# Mutating an antibody Fv against a Thermoproteaceae protein

The target was a polymerase nucleotidyl transferase domain-containing protein from Thermoproteaceae.

Target sequence: MDKWIEIAKAREGEIRARVKQYITERCPSADVVLFGSRARGDYHALSDWDLAIITPAGKYAVVHEEFGQAVYLPLSALNDILTSSMLILDIAHDGVLLCGKGDYWHILLKKVKEYVSEKGLIRTREGWYPAAAEQAL

Starting Fv, numbered sequentially along its heavy (H:) and light (L:) chains: VH: EVKLEESGGGLVQPGGSMKLSCVASRFSFKYRAYNWVRQSPEKGLEWVAQINPESYDYATHYAESVKGRFTISRDDSKSSVYLQMNNLRAEDTGIYYCTGSTFDNWGQGTLVTVSA VL: DIVMTQAAPSVPVTPGESVSISCRSSKSLLFFELFNELYWFLQRPGQSPQLLIYRADNRHSGVPDRFSGSGSGTAFTLRISRVEAEDVGVYYCMQNLQVPRTFGAGTKLELK

In silico complex, binder last:
């Protein structure tokens, strides 16, 4: 019984070390943002580590890692991504900057704020909806 | 490269007012939070106030010892941060530094002396 | 508020020696279970503070490798190997986990 608890704690520790290394390696060239349940504080020990890797340029990608997901968000593609995905809205709403100078993260936040305002979106438990739809409830 | 330069310090009587300025040179000023930190022989280094960038609606935070008396502000077009200090007290005496949110760059400081 | 304690107000040293400076916090500085938000600064006489170590164990750019940080949670150490004359000054720890940001009282490194 105690041996199995020690193995589980060692595994959890290995994942945290990998996440920390993954983040640290990218800090010099990107802003790294934690999002999802861990950023909101409604997580458990087995919850995913959800990371956004924000750069000025590059390719948008969602990469599945052992620890969770890494979402690569180039600012150069942000307008296109906003028209096709609500994920960036959630990242902006919940996200916590973990490392980087913050310039890219704050640019993303401003663009999302403008987009949300322009489209009249509000956040509910079910997602992002126009304010007119909320009034109908 | 970041260069921060504080100014506006000097001698002031208790109950008086003073405004400090911090000018940043040629970098992405508008995307960053900024802090004032003061230093005195009695209290050492003491964080005073923070102002966030536009992306956080310029939200401000203050040390309890200065709330209601000090106001931090910024002007992104001038790459400047300000500290308006009112109802000054002897314990506000010190060197006031401007620094960014990662505390990796500090200005040279400006001396504020509150004395009768 | 998180209280930062540097128990030693000064540490005498001979050039070439190695020294350690301790800092403790009244609350864990661990941020999202990943990073300890503990920062070390050096203030040389007549100068502004300069960042040495961020997040407990990361050297700031341009800081010599004879400076190293360690510790986790509530107990932290700055180690200076082969102390040089230019290392004289006051060393401060700071927590950057929450507002108000708080500093230790400082530890003065003095030549014997």
């Amino acid at each position: 019984m105690d041996k199995w608890i020690e193995i589980a704690k060692a595994r959890e520790g290995e994942i945290r070390a990998r996440v920390k290394q993954y983040i640290t390696e990218r800090c010099p060239s990107a802003d790294v943002v934690l999002f999802g349940s861990r950023a909101r504080g409604d997580y458990h020990a087995l919850s995913d580590w959800d990371l956004a890797i924000i750069t000025p340029a590059g390719k948008y990608a969602v990469v599945h890692e052992e620890f969770g997901q890494a979402v690569y968000l180039p600012l150069s593609a942000l307008n296109d991504i906003l028209t096709s995905s609500m994920l960036i809205l959630d990242i902006a709403h919940d996200g916590v900057l973990l490392c980087g100078k913050g310039d890219y993260w704050h640019i993303l936040l401003k663009k999302v704020k403008e987009y949300v305002s322009e489209k009249g979106l509000i956040r509910t438990r079910e997602g992002w909806y126009p304010a007119a739809a909320e009034q109908a409830l | 490269e970041v260069k921060l330069e504080e100014s506006g310090g000097g001698l002031v009587q208790p109950g008086g007012s003073m405004k400090l300025s911090c000018v940043a040179s040629r970098f992405s000023f508008k995307y960053r939070a900024y802090n004032w930190v003061r230093q005195s022989p009695e209290k050492g280094l003491e964080w005073v106030a923070q102002i966030n960038p536009e992306s956080y609606d310029y939200a401000t935070h203050y040390a309890e010892s200065v709330k209601g008396r000090f106001t931090i502000s910024r002007d992104d077009s001038k790459s400047s941060v300000y500290l308006q200090m009112n109802n000054l007290r002897a314990e506000d005496t010190g060197i006031y530094y401007c620094t960014g949110s990662t505390f990796d760059n500090w200005g040279q400081g400006t001396l504020v002396t509150v004395s009768a | 508020d998180i209280v930062m304690t540097q128990a030693a107000p000064s540490v005498p040293v001979t050039p070439g020696e190695s020294v350690s400076i301790s800092c403790r916090s009244s609350k864990s500085l661990l941020f999202f279970e990943l990073f300890n938000e503990l920062y070390w600064f050096l203030q040389r006489p007549g100068q502004s503070p300069q960042l040495l170590i961020y997040r407990a164990d990361n050297r700031h750019s341009g800081v010599p490798d004879r400076f190293s940080g360690s510790g986790s949670g509530t107990a932290f150490t700055l180690r200076i190997s082969r102390v040089e004359a230019e290392d004289v000054g006051v060393y401060y720890c700071m927590q950057n986990l929450q507002v108000p940001r708080t500093f230790g009282a400082g530890t003065k490194l003095e030549l014997k």

All structures and binding effects described here were predicted by computation, and none was measured at the bench.

## Variant 1: H:Ser55

With aspartate in place of H:Ser55, predicted affinity seemed far lower than that of the starting design, which remained the baseline. The serine had hydrogen-bonded to target His106 and nestled against it and Leu109. The variant could not be placed reliably on the target, perhaps because a charge was costly in so snug a site.

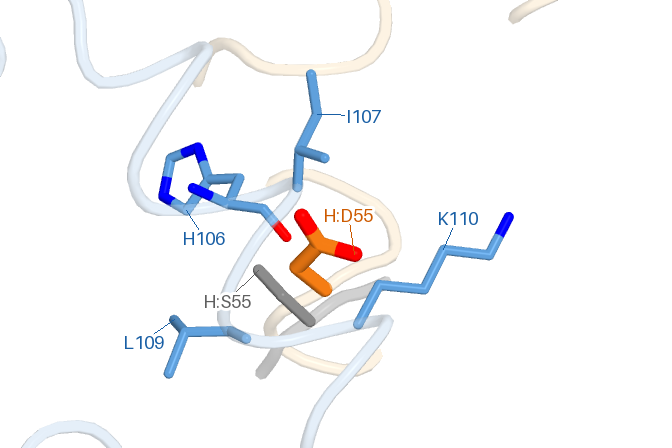
Aspartate in place of H:Ser55, with the old side chain gray, the new one orange, and target His106, Ile107, Leu109 and Lys110 blue. Throughout, dashed lines are the polar contacts of just the one model drawn; the discussion ignores those that don't recur across predictions.

## Variant 2: L:Phe31

Carrying lysine in place of L:Phe31, the binder was predicted to bind better than the baseline. The phenylalanine had rested on target Val96, which the lysine only grazed. However, L:Phe32 and L:Phe35 both gained contact with target Leu98, while H:Arg32 left target Lys101. Removing the ring may have let the light-chain loop settle more favorably. The lysine was kept.

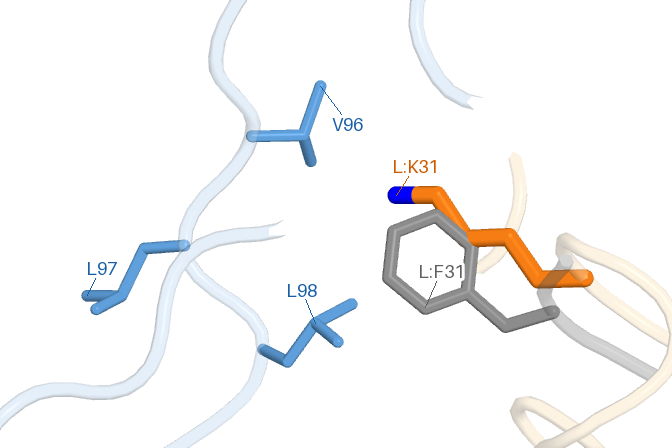
Lysine in place of L:Phe31, with target Val96, Leu97 and Leu98.

## Variant 3: H:Thr102

The variant with histidine in place of H:Thr102 engaged the target about as strongly as the baseline did in the predictions. The threonine had made no lasting contact, whereas the histidine hydrogen-bonded to the backbone of target Gly100 and leaned on Lys101. These added contacts brought no evident benefit, and the threonine stayed.

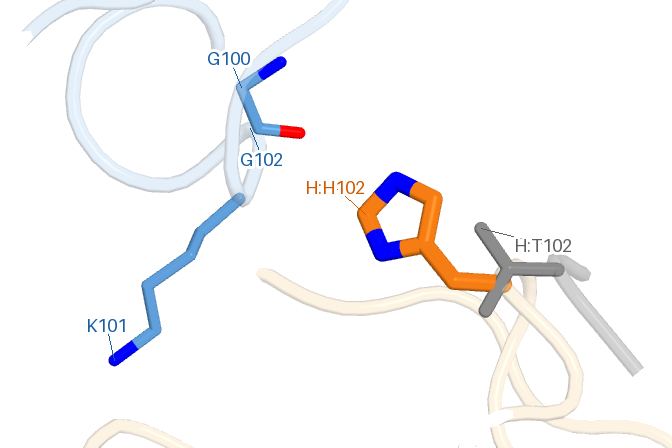
Histidine in place of H:Thr102, with target Gly100, Lys101 and Gly102.

## Variant 4: L:Phe35

Summed up briefly, the prediction for asparagine in place of L:Phe35 was far worse. The ring had covered target Lys20, Ile23 and Leu98, but asparagine only brushed Leu98, and neighboring L:Leu34 lost its packing against target Arg16. This patch probably needed a large nonpolar side chain. The baseline stood.

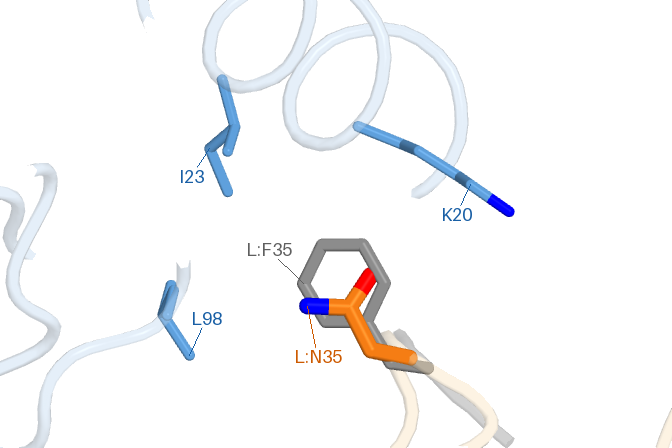
Asparagine in place of L:Phe35, with target Lys20, Ile23 and Leu98.

## Variant 5: H:Lys30, H:Tyr56 and H:Thr102

Given glutamate in place of H:Lys30, leucine in place of H:Tyr56 and histidine in place of H:Thr102, the binder was predicted to be a tighter partner. Unlike the lysine, H:Glu30 just reached target Lys110, offering it an opposite charge. H:Leu56 still touched target His106 but gave up the tyrosine's hydrogen bond to Trp105 and contact with Leu109. H:His102 newly lay against target Lys101 and hydrogen-bonded to its backbone.

Histidine alone had been neutral, so the gain presumably involved at least one of the other mutations. All three entered the baseline.

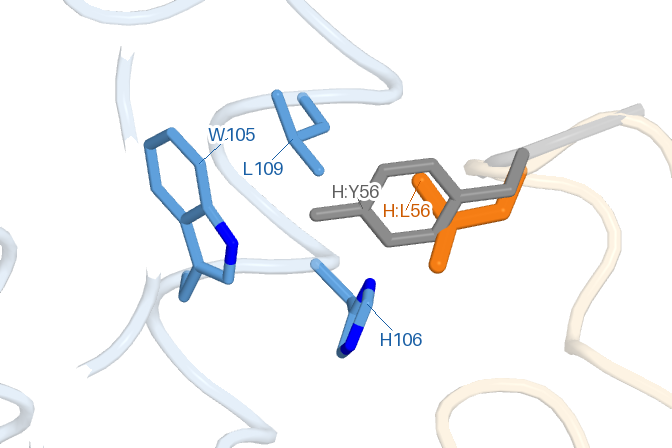
Leucine in place of H:Tyr56, with target Trp105, His106 and Leu109.

## Variant 6: H:Arg32, H:Ser55 and L:Leu34

With asparagine in place of both H:Arg32 and H:Ser55, and histidine in place of L:Leu34, computed affinity appeared far lower. The original residues had supplied, respectively, a salt bridge to target Asp103, a hydrogen bond to target His106 and nonpolar contact with target Val19 and Trp49. No dependable complex emerged, and the loss could not be assigned to one mutation. None was kept.

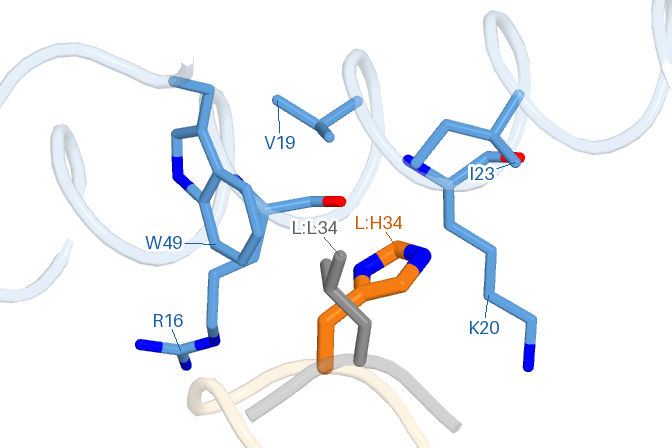
Histidine in place of L:Leu34, with target Arg16, Val19, Lys20, Ile23 and Trp49.

## Variant 7: H:Ser55

Carrying isoleucine in place of H:Ser55, the binder was expected to bind far worse than the baseline. Isoleucine touched target His106, Leu109 and Lys110 but could not replace the serine's hydrogen bond. The salt bridge from H:Asp57 to target Lys113 also disappeared, although H:Asp104 gained one to target Lys101. Together with the aspartate result, this suggested a need for a small, uncharged hydrogen-bonding residue. Serine stayed.

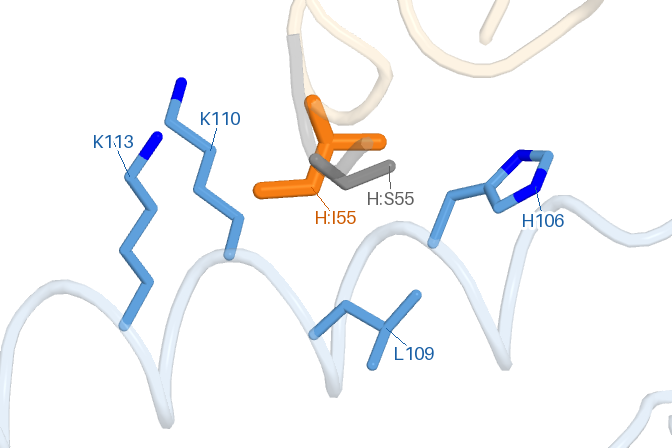
Isoleucine in place of H:Ser55, with target His106, Leu109, Lys110 and Lys113.

## Variant 8: H:Pro53

The variant with isoleucine in place of H:Pro53 was modelled as engaging the target far less strongly. Isoleucine met target His106 as proline had, but H:Ser55 and H:Leu56 both lost their hold on that residue, despite its new hydrogen bond to the H:Tyr31 backbone. Proline's rigid ring probably shaped the loop for its neighbors, and it was retained.

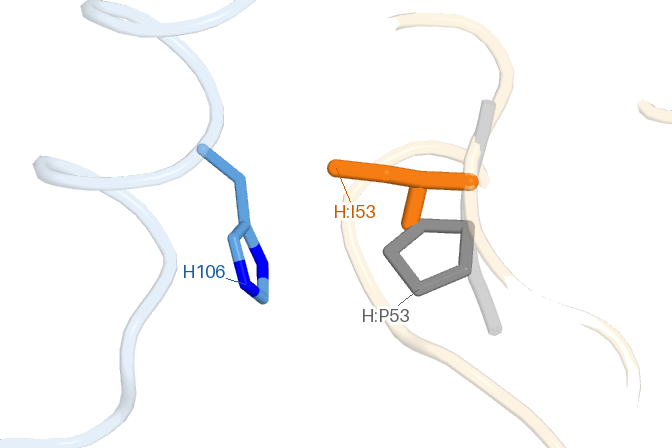
Isoleucine in place of H:Pro53, with target His106.

## Variant 9: H:Tyr31 and H:Arg32

In a word, the prediction for phenylalanine in place of H:Tyr31 with tyrosine in place of H:Arg32 was worse. Phenylalanine preserved the ring contacts with target His106 and Ile107. The new tyrosine reduced the salt bridge with target Asp103 to a hydrogen bond, and H:His102 stopped packing against target Lys101. The lost charge pairing was a plausible cause, though not isolated. Both mutations were dropped.

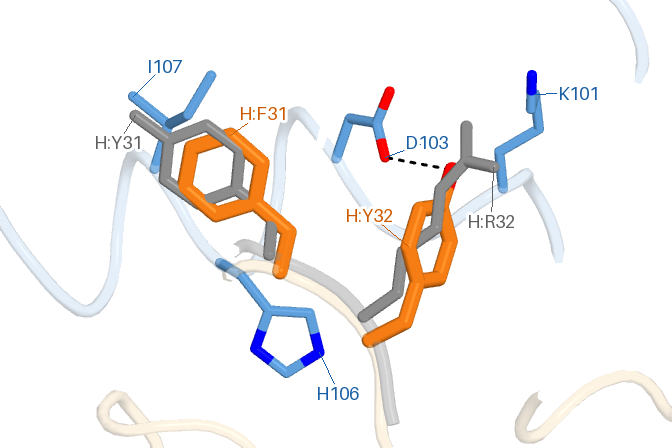
Phenylalanine in place of H:Tyr31 and tyrosine in place of H:Arg32, with target Lys101, Asp103, His106 and Ile107.

## Variant 10: H:Ser28

Once tyrosine was put in place of H:Ser28, the target was predicted to find the binder a tighter partner. Serine had scarcely reached target Asp103, while the ring lay across both Asp103 and Ile107. H:Ser55 also gained contact with target Lys110. The larger side chain likely covered helix surface that serine had left open, and it joined the baseline.

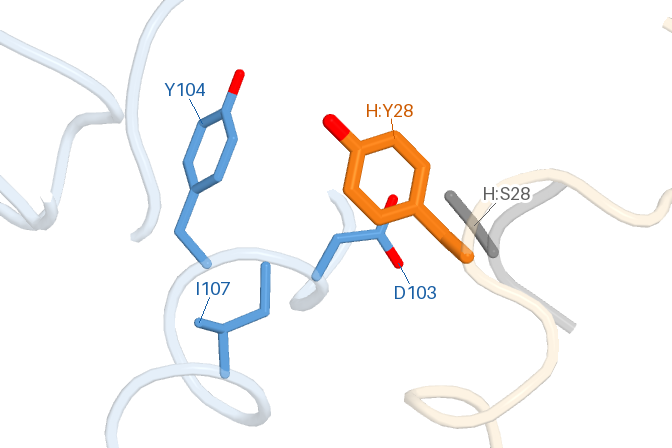
Tyrosine in place of H:Ser28, with target Asp103, Tyr104 and Ile107.

## Variant 11: H:Pro53 and L:Arg55

With arginine in place of H:Pro53 and threonine in place of L:Arg55, predicted affinity seemed far below the baseline's. The proline had sat against target His106, and L:Arg55 had hydrogen-bonded to the backbone of target Leu98. No credible binding arrangement was found. A disturbed heavy-chain loop would have fitted variant 8, but either mutation could have contributed. Neither was kept.

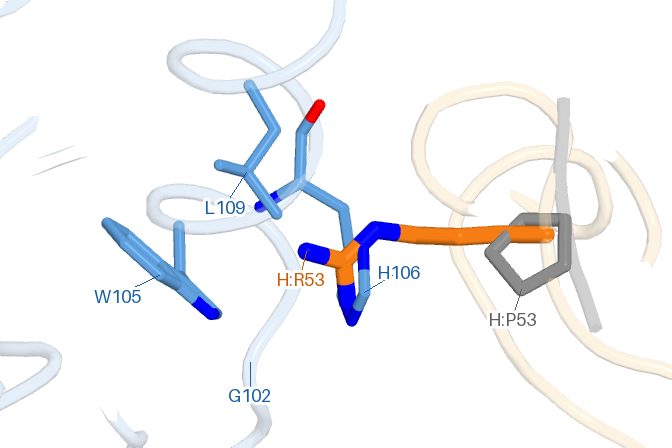
Arginine in place of H:Pro53, overlaid on the earlier design's pose, with target Gly102, Trp105, His106 and Leu109.

## Variant 12: H:Tyr31, H:His102 and L:Lys31

Carrying serine in place of H:Tyr31, aspartate in place of H:His102 and isoleucine in place of L:Lys31, the binder was computed to bind far worse. Serine traded ring packing on target His106 and Ile107 for hydrogen bonds to Asp103 and, through its own backbone, His106. Aspartate lost the hold on target Lys101, and isoleucine the faint touch on target Val96. A salt bridge from H:Glu30 to target Lys110 also broke. The causes could not be separated, and the baseline stood.

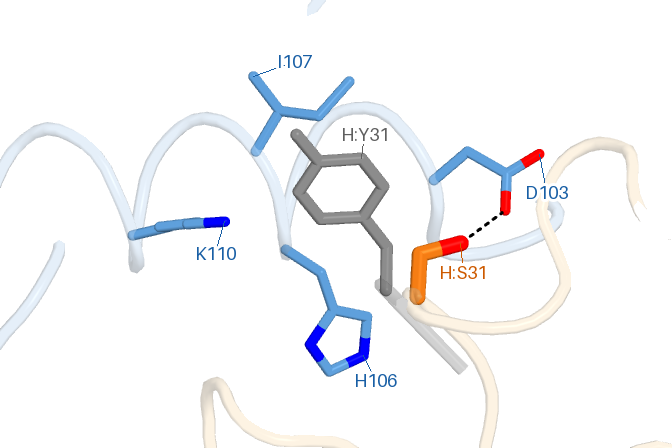
Serine in place of H:Tyr31, with target Asp103, His106, Ile107 and Lys110.

## Variant 13: H:Ser101 and L:Phe32

The variant with proline in place of H:Ser101 and methionine in place of L:Phe32 was predicted to engage the target more strongly. Neither residue at H:101 made sustained target contact, and methionine covered target Leu34, Val96 and Leu98 as phenylalanine had. L:Lys31 gained a hydrogen bond to the backbone of target Leu97 and L:Glu33 packed against target Tyr43, while L:Arg55 lost its bond to target Leu98. The mutated residues' own contacts did not explain the gain, which may have come from loop adjustments. Both mutations were carried forward.

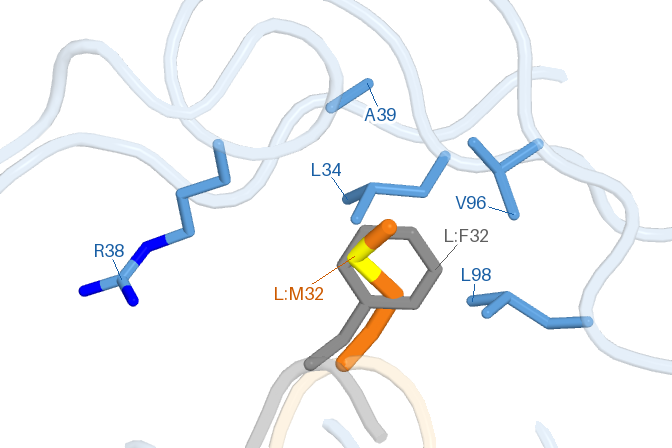
Methionine in place of L:Phe32, with target Leu34, Arg38, Ala39, Val96 and Leu98.

## Variant 14: H:Tyr31

Put briefly, asparagine in place of H:Tyr31 was predicted to be far worse. Tyrosine had pressed against target His106, Ile107 and Lys110, whereas asparagine only skimmed Asp103, His106 and Ile107. H:Glu30 lost its salt bridge, though L:Arg55 regained its hydrogen bond. This single mutation suggested that a small polar group could not stand in for the ring. Tyrosine stayed.

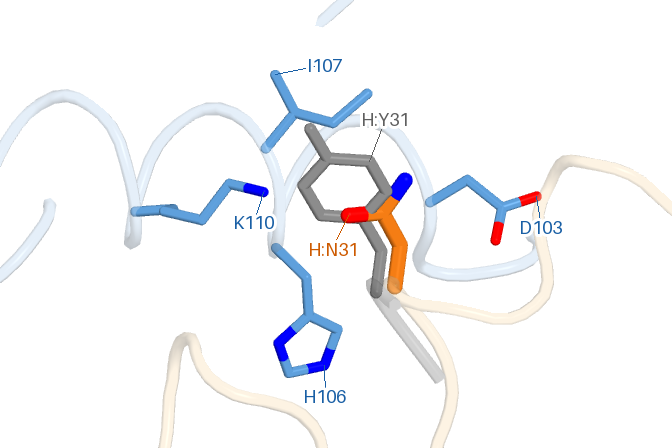
Asparagine in place of H:Tyr31, with target Asp103, His106, Ile107 and Lys110.

## Variant 15: H:Tyr31, L:Phe35 and L:Arg55

Built with asparagine in place of H:Tyr31, tyrosine in place of L:Phe35 and aspartate in place of L:Arg55, the binder was expected to be a far looser partner. The original rings had lain on separate target helices, and the arginine had lightly touched target Cys27, Leu98 and Cys99. The new complex was too uncertain to interpret. Asparagine alone had already been very damaging, so the light-chain mutations could not be judged. All were discarded.

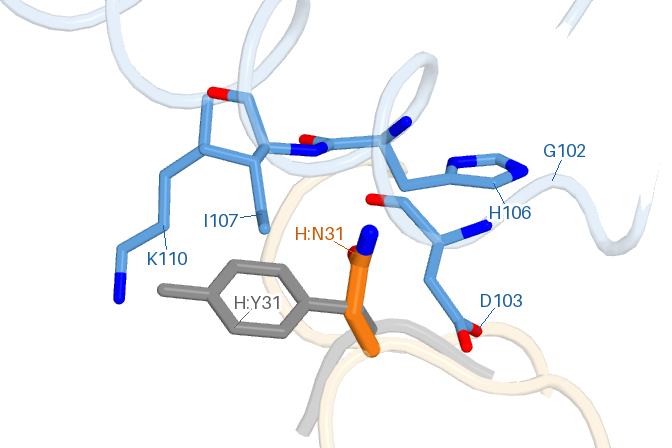
Asparagine in place of H:Tyr31, overlaid on the earlier design's pose, with target Asp103, His106, Ile107 and Lys110.

## Variant 16: H:Arg32 and H:Leu56

With isoleucine in place of H:Arg32 and methionine in place of H:Leu56, modelled affinity appeared far lower. Methionine kept leucine's contact with target His106, but isoleucine set a nonpolar group against target Asp103, where a salt bridge had been. Bridges from H:Glu30 to target Lys110 and from L:Glu33 to target Arg16 also vanished. As in variant 9, losing arginine was a likely but unproven cause. The baseline was unchanged.

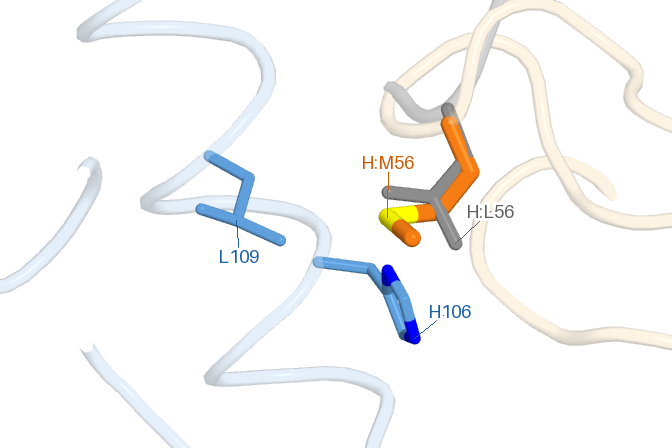
Methionine in place of H:Leu56, with target His106 and Leu109.

## The final design and what the target favored

The best design was variant 13, which also carried the mutations of variants 2, 5 and 10 and was predicted to bind far better than the start.

Final sequence: VH: EVKLEESGGGLVQPGGSMKLSCVASRFYFEYRAYNWVRQSPEKGLEWVAQINPESLDYATHYAESVKGRFTISRDDSKSSVYLQMNNLRAEDTGIYYCTGPHFDNWGQGTLVTVSA VL: DIVMTQAAPSVPVTPGESVSISCRSSKSLLKMELFNELYWFLQRPGQSPQLLIYRADNRHSGVPDRFSGSGSGTAFTLRISRVEAEDVGVYYCMQNLQVPRTFGAGTKLELK

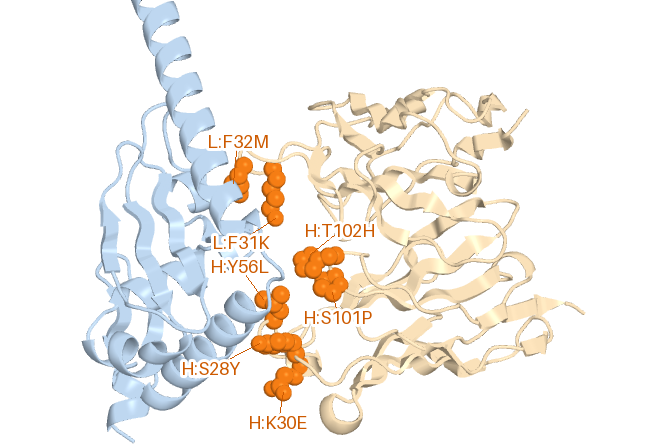
The whole final complex, with the target pale blue, the binder pale orange and side chains that differ from the start as orange spheres.

Along the target helix from Asp103 to Lys113, the predictions favored aromatic rings at H:28 and H:31, proline at H:53 and a small hydrogen-bonding serine at H:55. Complementary charges surrounded them: H:Arg32 paired with target Asp103, H:Glu30 and H:Glu54 with target Lys110, and H:Asp57 with target Lys113.

On the light chain, the favored design set nonpolar L:Met32, L:Leu34 and L:Phe35 against the target surface around Val19, Ile23, Trp49, Val96 and Leu98. Beside them, L:Glu33 paired with target Arg16 and Arg38, and lysine was preferred to phenylalanine at L:31.

The predictions argued against small polar residues at H:31 or L:35, charge or bulk at H:55, and replacing H:Pro53. Removing the positive charge at H:32 also looked unfavorable, although it was tested only alongside other mutations.